# Design review: an antibody Fv against Fe2+ transport system protein A

## The starting interface

The starting design is an antibody Fv of 231 residues, directed at Fe2+ transport system protein A from Coriobacteriia. The target sequence may represent just one domain of that protein.

Target: MTRLNEVAPGTTVRVKGVSGNVRLLTRLSSVGIMPGSTVVVRRNDKHRPVLVFERDTLLAINREEAQHIEVEEVA

Starting design: VH: QVQLQQSGAELVRAGSSVKMSCKASGYTSTNFSINWVKQRPGQGLEWIGYILTYNGKTSYNEKFKGKTTLTVDRSSSTAYMQLRSLTSEDAAVYFCARGPIDLGDDSVGPFLSWGQGTTLTVSS VL: DIQMTQTTSSLSASLGDRVTISCRASQDIEKYLNWYQQKPDGTVKLLIYYTDNLGSGVPSRFSGSGSGTDYSLTISNLEHEDIATYFCQQDYSLPLTFGGGTKLEIK

In silico complex, binder last:
Amino acid sequence: MTRLNEVAPGTTVRVKGVSGNVRLLTRLSSVGIMPGSTVVVRRNDKHRPVLVFERDTLLAINREEAQHIEVEEVA
Amino acid sequence: QVQLQQSGAELVRAGSSVKMSCKASGYTSTNFSINWVKQRPGQGLEWIGYILTYNGKTSYNEKFKGKTTLTVDRSSSTAYMQLRSLTSEDAAVYFCARGPIDLGDDSVGPFLSWGQGTTLTVSS
Amino acid sequence: DIQMTQTTSSLSASLGDRVTISCRASQDIEKYLNWYQQKPDGTVKLLIYYTDNLGSGVPSRFSGSGSGTDYSLTISNLEHEDIATYFCQQDYSLPLTFGGGTKLEIK
Repeated sequence: MTRLNEVAPGTTVRVKGVSGNVRLLTRLSSVGIMPGSTVVVRRNDKHRPVLVFERDTLLAINREEAQHIEVEEVA
Repeated sequence: QVQLQQSGAELVRAGSSVKMSCKASGYTSTNFSINWVKQRPGQGLEWIGYILTYNGKTSYNEKFKGKTTLTVDRSSSTAYMQLRSLTSEDAAVYFCARGPIDLGDDSVGPFLSWGQGTTLTVSS
Repeated sequence: DIQMTQTTSSLSASLGDRVTISCRASQDIEKYLNWYQQKPDGTVKLLIYYTDNLGSGVPSRFSGSGSGTDYSLTISNLEHEDIATYFCQQDYSLPLTFGGGTKLEIK
């Protein structure tokens, strides 16, 4: 299962779920990200937050949280 | 879309203080940075500092640390910048600008939305 | 502090032209480079972030490139609405710093 922190910049992914962290799923949902949502990874450097684009907005997700977000690449 | 509405132009006497505001609208969630930027006439842009709307944490450009105080009122979604001991060098347009929505607490990022600017004139 | 240098302070071009605006950082900023447009009325908006990503609603005739210390903004097929001053800005480390700006005029 691919995790958000493993996705190369420029890649479009769909959120499958959040593993082991109900609080994270709630916070993602509050900004409009939930299972089924499509996001584009814009920046992913190993020592910096993952920057994703969704619904005309930019979200910064720290690396600890990003490793718990399950995704699949959109063909 | 979050819009940033800044308070109106100020004419203030040298030696006094001024407090200007930046109101975010279009959100009830305030989990982002508000950055302040100074532009003197015919000059470039200088970053003053930011405040995180979630917890009020600030970071200042060392150049402005004794000059400015950044605060936020979460209930009104309004950030404030106070400038003290005004001199002619403080006369400028001041912008607020917001960074990405931050699910952690250290992202400054690109400035996605800018306020319209507040013009400050300092009289002797 | 990281210094950002835009050596061209003003630039004149014709409608339909392609122009390139350069920006240099005093150290490697690993593509942490943004571009902003300031219209003559003073309003500012994001054009490009992280070197080459378009900001929301920005026409595709704007593009960014670069790496290390050297970055550029390219505007293709110039239109009257592109009369503005263009600033680069690094967000690699604090304090955040801007280039001095490049004013674009259309003759």

All structures here are models, and their effects on binding are computed rather than measured. Numbering runs sequentially along each chain, and residues without a heavy-chain or light-chain label belong to the target.

CDR-H3 lies along a target strand, with the backbone of heavy-chain Ile101 and Leu103 hydrogen-bonded to the backbone of Leu58 and Ala60. Heavy-chain Pro100, Pro110 and Leu112 gather around Leu58. Beside them, light-chain Tyr32, Tyr49, Tyr50 and Tyr92 cover a charged patch formed by Arg42, Arg43, Asp45 and Arg48. Each variant is built on the current lead, initially this design, and compared with it.

## CDR-H3 and the light-chain tyrosines

The first variant changes heavy-chain leucine 103 to phenylalanine, and light-chain tyrosine 49 to lysine, serine 56 to histidine and tyrosine 92 to glycine. Heavy-chain Leu103 rests on Leu28 and Ile61. Light-chain Tyr49 touches Arg42, Leu51 and Leu58, light-chain Ser56 grazes Asp56, and light-chain Tyr92 holds Arg48. The predicted verdict is a large loss. No reliable pose emerges, so no single edit can be blamed, though a lysine facing Arg42 plausibly brings repulsion.

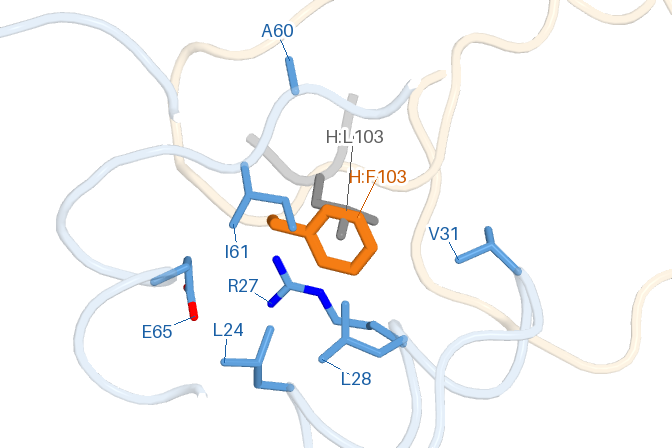
Heavy-chain leucine 103 to phenylalanine near Arg27, Leu28, Val31 and Ile61, with the old side chain gray, the new one orange and target residues blue. Throughout, dashed lines are the polar contacts of just the one model drawn; the text follows the consensus of the predictions, so the two can differ.

Another variant changes heavy-chain tyrosine 27 to phenylalanine and isoleucine 101 to threonine, and light-chain aspartate 91 to asparagine and tyrosine 92 to glycine. Heavy-chain Tyr27 has no stable contact, while heavy-chain Ile101 packs against Leu59. Light-chain Asp91 brushes Arg48, which light-chain Tyr92 holds. This binder is predicted to stick far less well than the current lead. Its placement is uncertain, but shrinking two packing side chains may contribute.

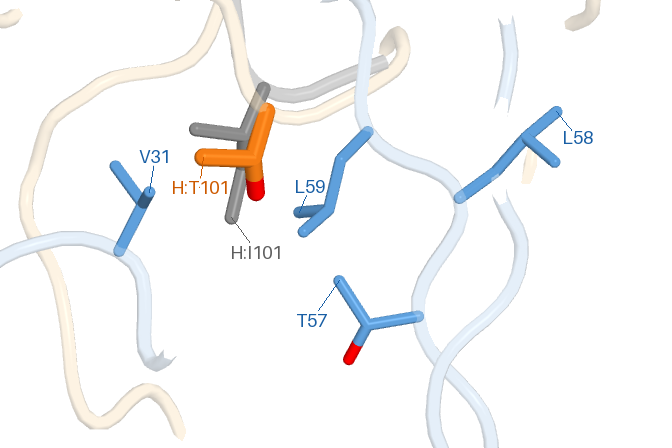
Heavy-chain isoleucine 101 to threonine, with Val31, Thr57, Leu58 and Leu59.

Next, heavy-chain arginine 98 goes to histidine, proline 100 to asparagine and isoleucine 101 to tyrosine, and light-chain tyrosine 50 to aspartate. Heavy-chain Arg98 has no regular partner, heavy-chain Pro100 and Ile101 cover Leu51, Leu58 and Leu59, and light-chain Tyr50 lies on Arg43 and hydrogen-bonds to Asp45. Predicted affinity falls sharply relative to the current lead. The model settles on no pose. An aspartate could repel Asp45, and asparagine seems a poor partner for leucines.

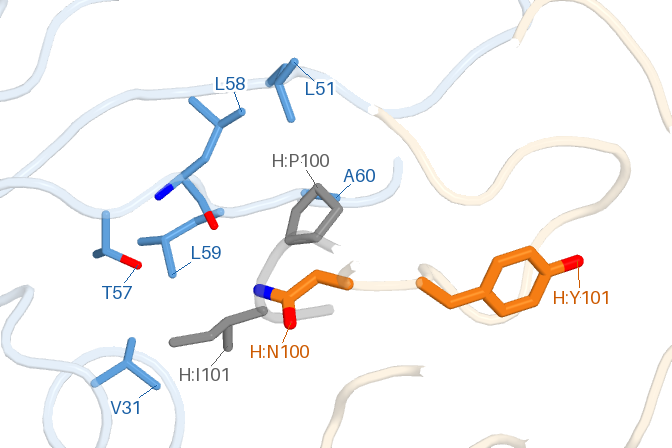
Heavy-chain isoleucine 101 to tyrosine and proline 100 to asparagine, overlaid on the earlier pose beside Leu51, Leu58 and Leu59.

The following variant changes heavy-chain tyrosine 27 to arginine, proline 100 to aspartate and glycine 104 to alanine, and light-chain tyrosine 49 to phenylalanine. Heavy-chain Tyr27 lacks a partner, heavy-chain Pro100 meets Leu51 and Leu58, and heavy-chain Gly104 skims Ala60, Asn62 and Glu65. Light-chain Tyr49 hydrogen-bonds to Arg42. In prediction, the variant performs far worse than the current lead. No dependable pose results. Burying a charge against leucines could be costly, and phenylalanine lacks the hydroxyl that can bond to Arg42.

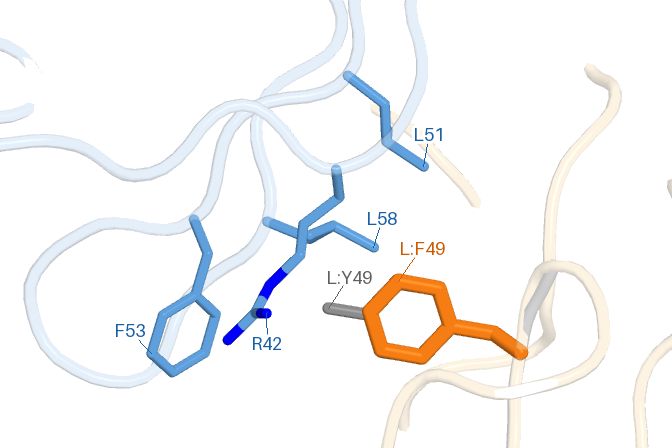
Light-chain tyrosine 49 to phenylalanine, overlaid on the earlier pose with Arg42, Leu51, Phe53 and Leu58.

Heavy-chain leucine 103 to glutamate comes paired with glycine 104 to arginine. The leucine sits against Leu28 and Ile61, and the glycine only skims the target. Should these edits be made, recognition is expected to deteriorate. The binder adopts a different pose, where heavy-chain Glu103 hydrogen-bonds to His47 and forms a salt bridge with Arg63, and heavy-chain Arg104 finds no lasting contact. The original nonpolar site probably accommodates a charge poorly.

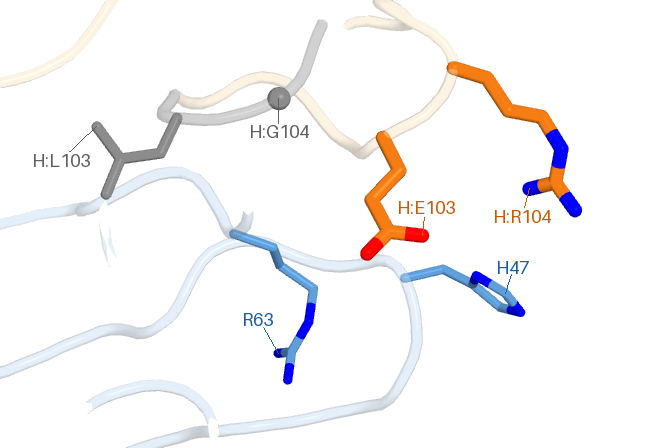
Heavy-chain leucine 103 to glutamate and glycine 104 to arginine near His47 and Arg63, with the old binder overlaid on the new pose.

Heavy-chain proline 100 to valine is combined with light-chain asparagine 53 to phenylalanine. The proline contacts Leu51 and Leu58, and the asparagine grazes Arg42. The computed verdict is a loss. The pose is unresolved. Valine is also nonpolar, so the proline's shaping of the loop may matter, but the added phenylalanine could equally be responsible.

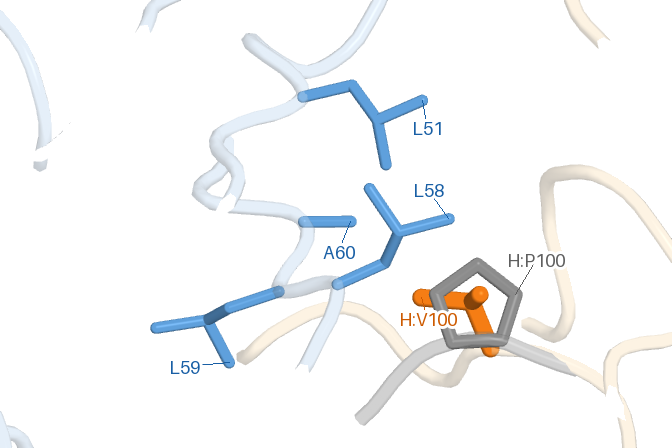
Heavy-chain proline 100 to valine, with Leu51, Leu58, Leu59 and Ala60.

## The charged patch and neighboring leucines

Light-chain tyrosine 92 to threonine is tested alone. The tyrosine packs against Arg48 and bonds to it through the backbone. The threonine-bearing binder is predicted to stick less well than the current lead. The backbone bond survives, but the packing disappears, as does the bond from light-chain Tyr50 to Asp45. A broad ring probably supports the arginine in a way that a short side chain cannot.

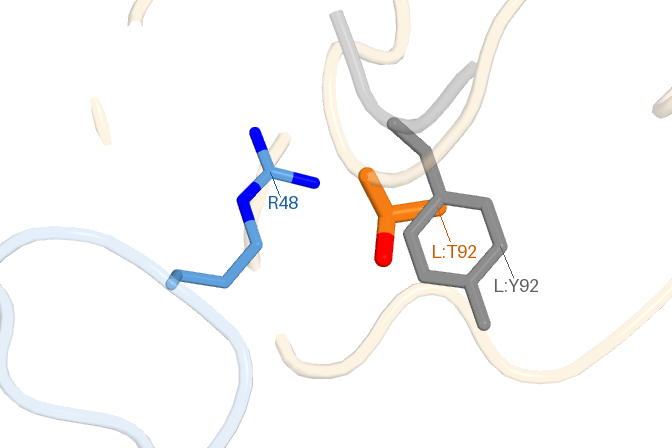
Light-chain tyrosine 92 to threonine beside Arg48.

Heavy-chain asparagine 31 to phenylalanine accompanies light-chain tyrosine 49 to glutamate. The asparagine has no stable contact, while this framework tyrosine bonds to Arg42 and covers Leu51 and Leu58. Predicted affinity rises greatly, and the variant becomes the current lead. Light-chain Glu49 forms salt bridges with Arg42 and Arg43 while still touching Leu58. Heavy-chain Phe31 only brushes Ser30 and Val31. Elsewhere, heavy-chain Arg98 gains a hydrogen bond to Thr57, heavy-chain Ile101 reaches Val31 and heavy-chain Asp105 meets Asn62, though heavy-chain Pro100 leaves Leu51. Charge pairing is the likeliest explanation, but the two edits are not separated.

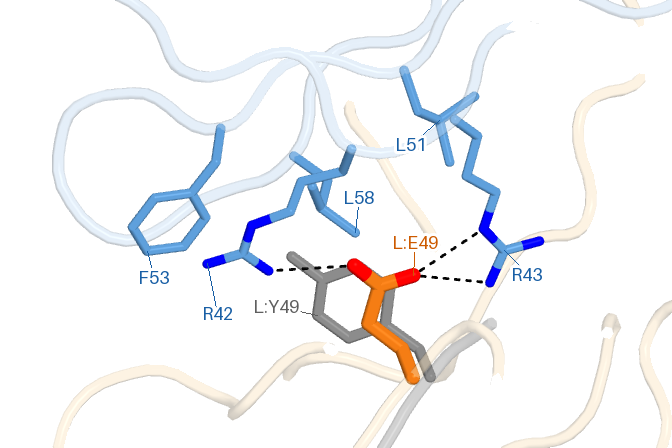
Light-chain tyrosine 49 to glutamate, with Arg42, Arg43, Leu51, Phe53 and Leu58.

Heavy-chain proline 110 to leucine is paired with light-chain aspartate 91 to serine. In the current lead, the proline rests on Leu58 and the aspartate forms a salt bridge with Arg43. The variant is predicted to perform far worse. The new leucine hardly reaches Leu58, and the serine merely grazes Arg48. Hydrogen bonds from light-chain Asn34 to Arg43 and heavy-chain Arg98 to Thr57 also vanish. Lost charge pairing, a reshaped loop or both could account for the result.

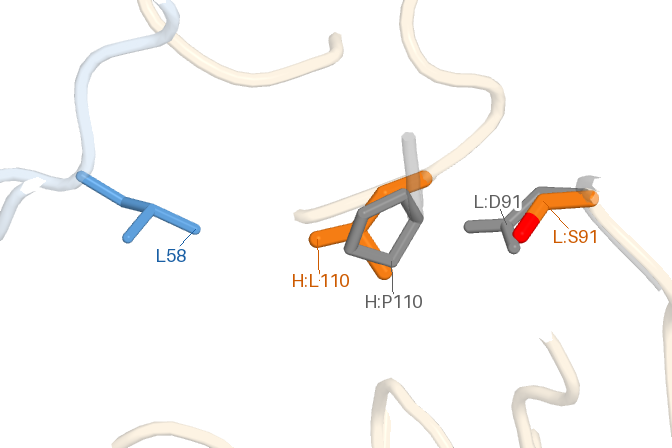
Heavy-chain proline 110 to leucine and light-chain aspartate 91 to serine, with Leu58 drawn and the old binder overlaid on the new pose.

Heavy-chain glycine 104 to methionine is a single edit, at a position with no consistent contact in the current lead. With this edit, recognition is expected to deteriorate severely. There is no trustworthy pose to explain why. Glycine permits unusual backbone angles, which the loop may need with these particular neighbors.

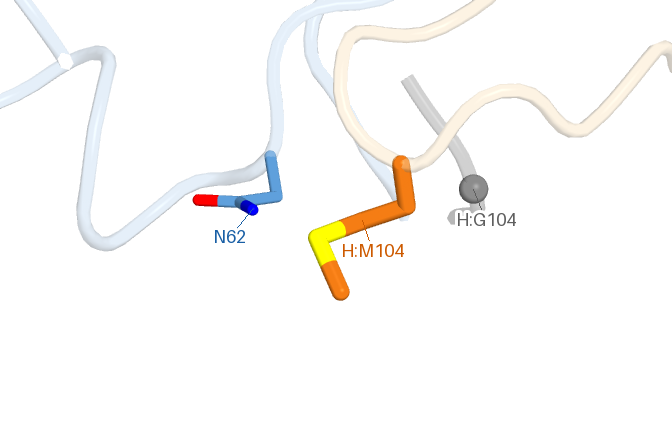
Heavy-chain glycine 104 to methionine near Asn62.

Light-chain glutamate 49 to tyrosine comes with light-chain leucine 96 to tyrosine. The glutamate bridges Arg42 and Arg43, while the leucine makes no lasting contact. The predicted verdict is a large loss. Light-chain Tyr49 resumes its original contacts without the salt bridges, and heavy-chain Arg98 lets go of Thr57. Light-chain Tyr96 does not engage the target. Since heavy-chain Phe31 is still present, this points to the glutamate as the source of the earlier gain, although an indirect effect of light-chain Tyr96 remains possible.

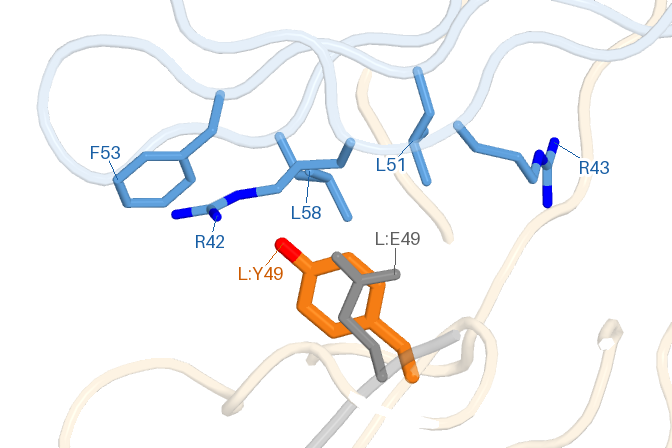
Light-chain glutamate 49 to tyrosine, with Arg42, Arg43, Leu51, Phe53 and Leu58.

## The CDR-H3 tip and its surroundings

Heavy-chain aspartate 105 to serine alters a residue that lies against Asn62. The binder bearing it is predicted to stick better and becomes the current lead. The serine keeps that contact and adds Pro49. A small, neutral side chain probably fits more easily here than a carboxylate that has no positive partner.

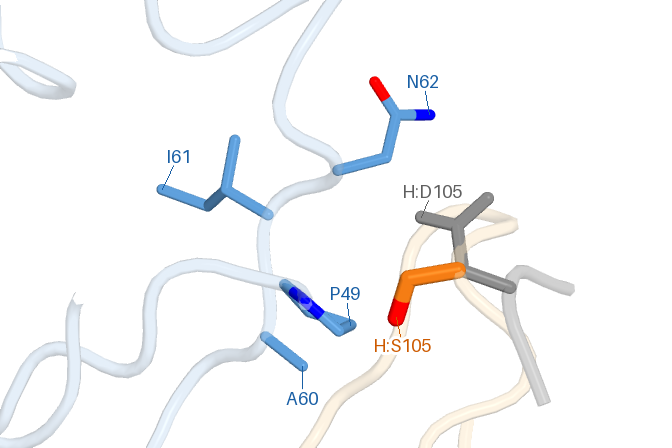
Heavy-chain aspartate 105 to serine, with Pro49, Ala60, Ile61 and Asn62.

The next variant changes heavy-chain aspartate 102 to valine, leucine 103 to isoleucine, glycine 104 to methionine and serine 107 to alanine. The leucine now packs only against Val31, and the other three lightly touch Leu51, Ala60 or Asn62. Predicted affinity increases, making this the current lead. Heavy-chain Ile103 nestles among Arg27, Leu28, Val31 and Ile61, with backbone bonds to Ala60 and Asn62. Heavy-chain Met104 lies against Arg23 and Glu65 and adds a backbone bond to Asn62. The valine and alanine remain peripheral, and heavy-chain Phe31 gains contact with Arg27. Methionine fared badly alone, so the altered neighbors probably let the loop accommodate it, and the credit belongs to the group.

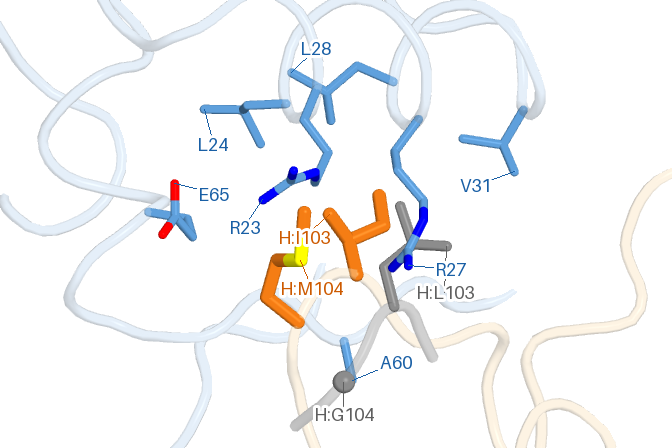
Heavy-chain leucine 103 to isoleucine and glycine 104 to methionine, with Arg23, Arg27, Leu28, Val31 and Glu65.

Heavy-chain isoleucine 101 then goes to leucine, methionine 104 to glycine and serine 105 to aspartate, and light-chain glutamate 49 to tyrosine. In that order, the old residues touch Leu59, Arg23 and Glu65, Ala60, and Arg42 and Arg43. The variant is computed to perform far worse than the current lead. Heavy-chain Leu101 keeps the strand bonds and adds Val31 and Thr57, and heavy-chain Asp105 makes a backbone bond to Asn62. However, the methionine's packing and the glutamate's salt bridges are gone. These reversions probably explain the drop, leaving the leucine's own effect unknown.

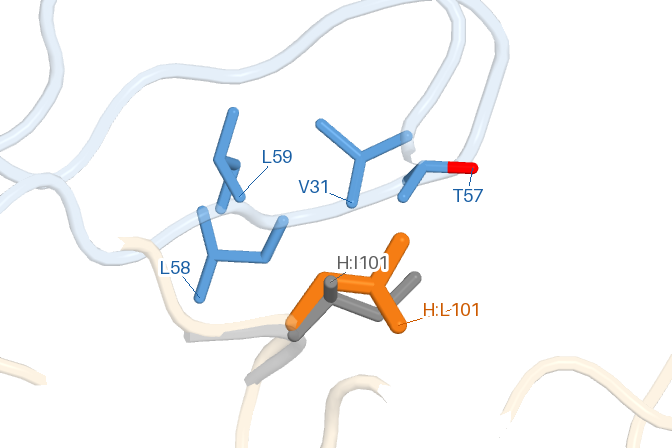
Heavy-chain isoleucine 101 to leucine, with Val31, Thr57, Leu58 and Leu59.

Another variant changes heavy-chain phenylalanine 31 to lysine, valine 102 to glycine and glycine 109 to asparagine, and light-chain tyrosine 50 to isoleucine. The phenylalanine lies on Arg27, the valine grazes Ala60, the glycine skims Arg43 and Leu51, and the tyrosine engages Arg43 and Asp45. Should these edits be made, recognition is predicted to deteriorate sharply. No convincing pose forms. Lysine may repel Arg27, and the isoleucine side chain cannot hydrogen-bond to Asp45.

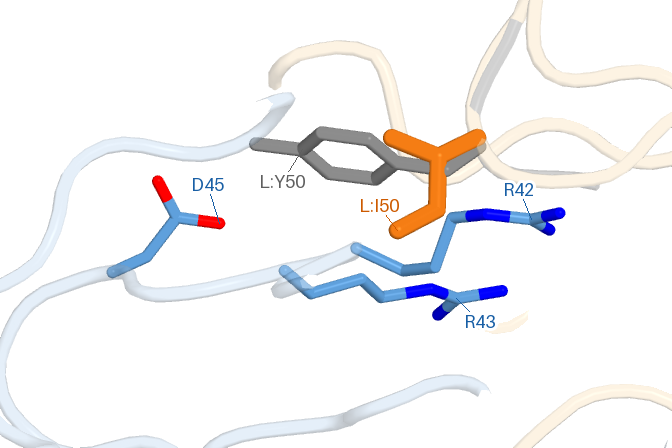
Light-chain tyrosine 50 to isoleucine, overlaid on the earlier pose with Arg42, Arg43 and Asp45.

Heavy-chain serine 105 to glutamate is paired with light-chain leucine 54 to phenylalanine. The serine rests on Ala60, and the leucine brushes Arg42. The computed verdict is a large loss. The glutamate touches Pro49 and Asn62, and the phenylalanine makes a backbone bond to Arg42. Meanwhile, heavy-chain Ile101 leaves Leu59 and heavy-chain Ile103 loses its backbone bond to Asn62. The larger, charged side chain may displace the loop, though the phenylalanine could share responsibility.

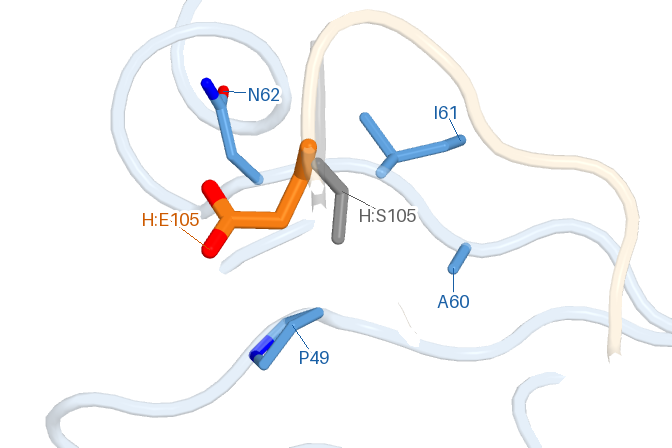
Heavy-chain serine 105 to glutamate, with Pro49, Ala60, Ile61 and Asn62.

## The assembled interface

The best design carries heavy-chain Phe31, Val102, Ile103, Met104, Ser105 and Ala107, plus light-chain Glu49. It is predicted to bind far better than the starting design, and its interface is modelled with confidence.

Final design: VH: QVQLQQSGAELVRAGSSVKMSCKASGYTSTFFSINWVKQRPGQGLEWIGYILTYNGKTSYNEKFKGKTTLTVDRSSSTAYMQLRSLTSEDAAVYFCARGPIVIMSDAVGPFLSWGQGTTLTVSS VL: DIQMTQTTSSLSASLGDRVTISCRASQDIEKYLNWYQQKPDGTVKLLIEYTDNLGSGVPSRFSGSGSGTDYSLTISNLEHEDIATYFCQQDYSLPLTFGGGTKLEIK

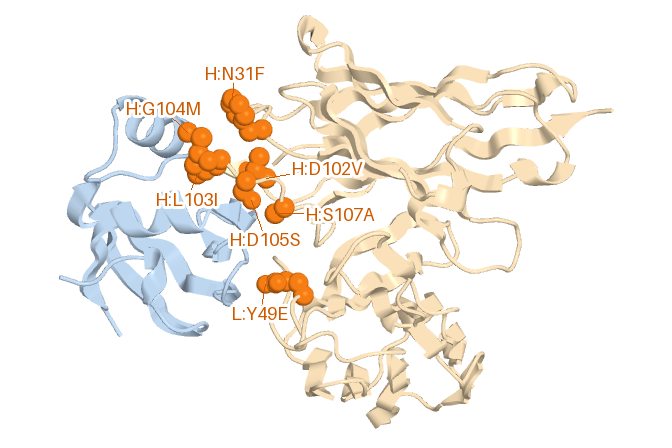
The whole final complex, with the target pale blue, the binder pale orange and side chains that differ from the start as orange spheres.

## What the target wants

The predictions favor a CDR-H3 whose backbone pairs with Leu58, Ala60 and Asn62. Branched nonpolar residues at heavy-chain 101 and 103 cover Leu59 and the site around Leu28, Val31 and Ile61, while heavy-chain Pro100, Pro110 and Leu112 surround Leu58. Heavy-chain 105 does best small and neutral. Methionine at heavy-chain 104 is favored only alongside the other loop edits.

On the charged patch, the models favor acidic residues at light-chain 49 and 91, facing Arg42 and Arg43. They also favor keeping tyrosines at light-chain 50 and 92, which engage Asp45 and Arg48 alongside the untested light-chain Tyr32.

The clearest edit to avoid is shortening light-chain Tyr92. Replacing the heavy-chain prolines, putting charge at heavy-chain 103 or 105, and placing lysine opposite the target's arginines also look unfavorable, though much of that evidence comes from combined edits.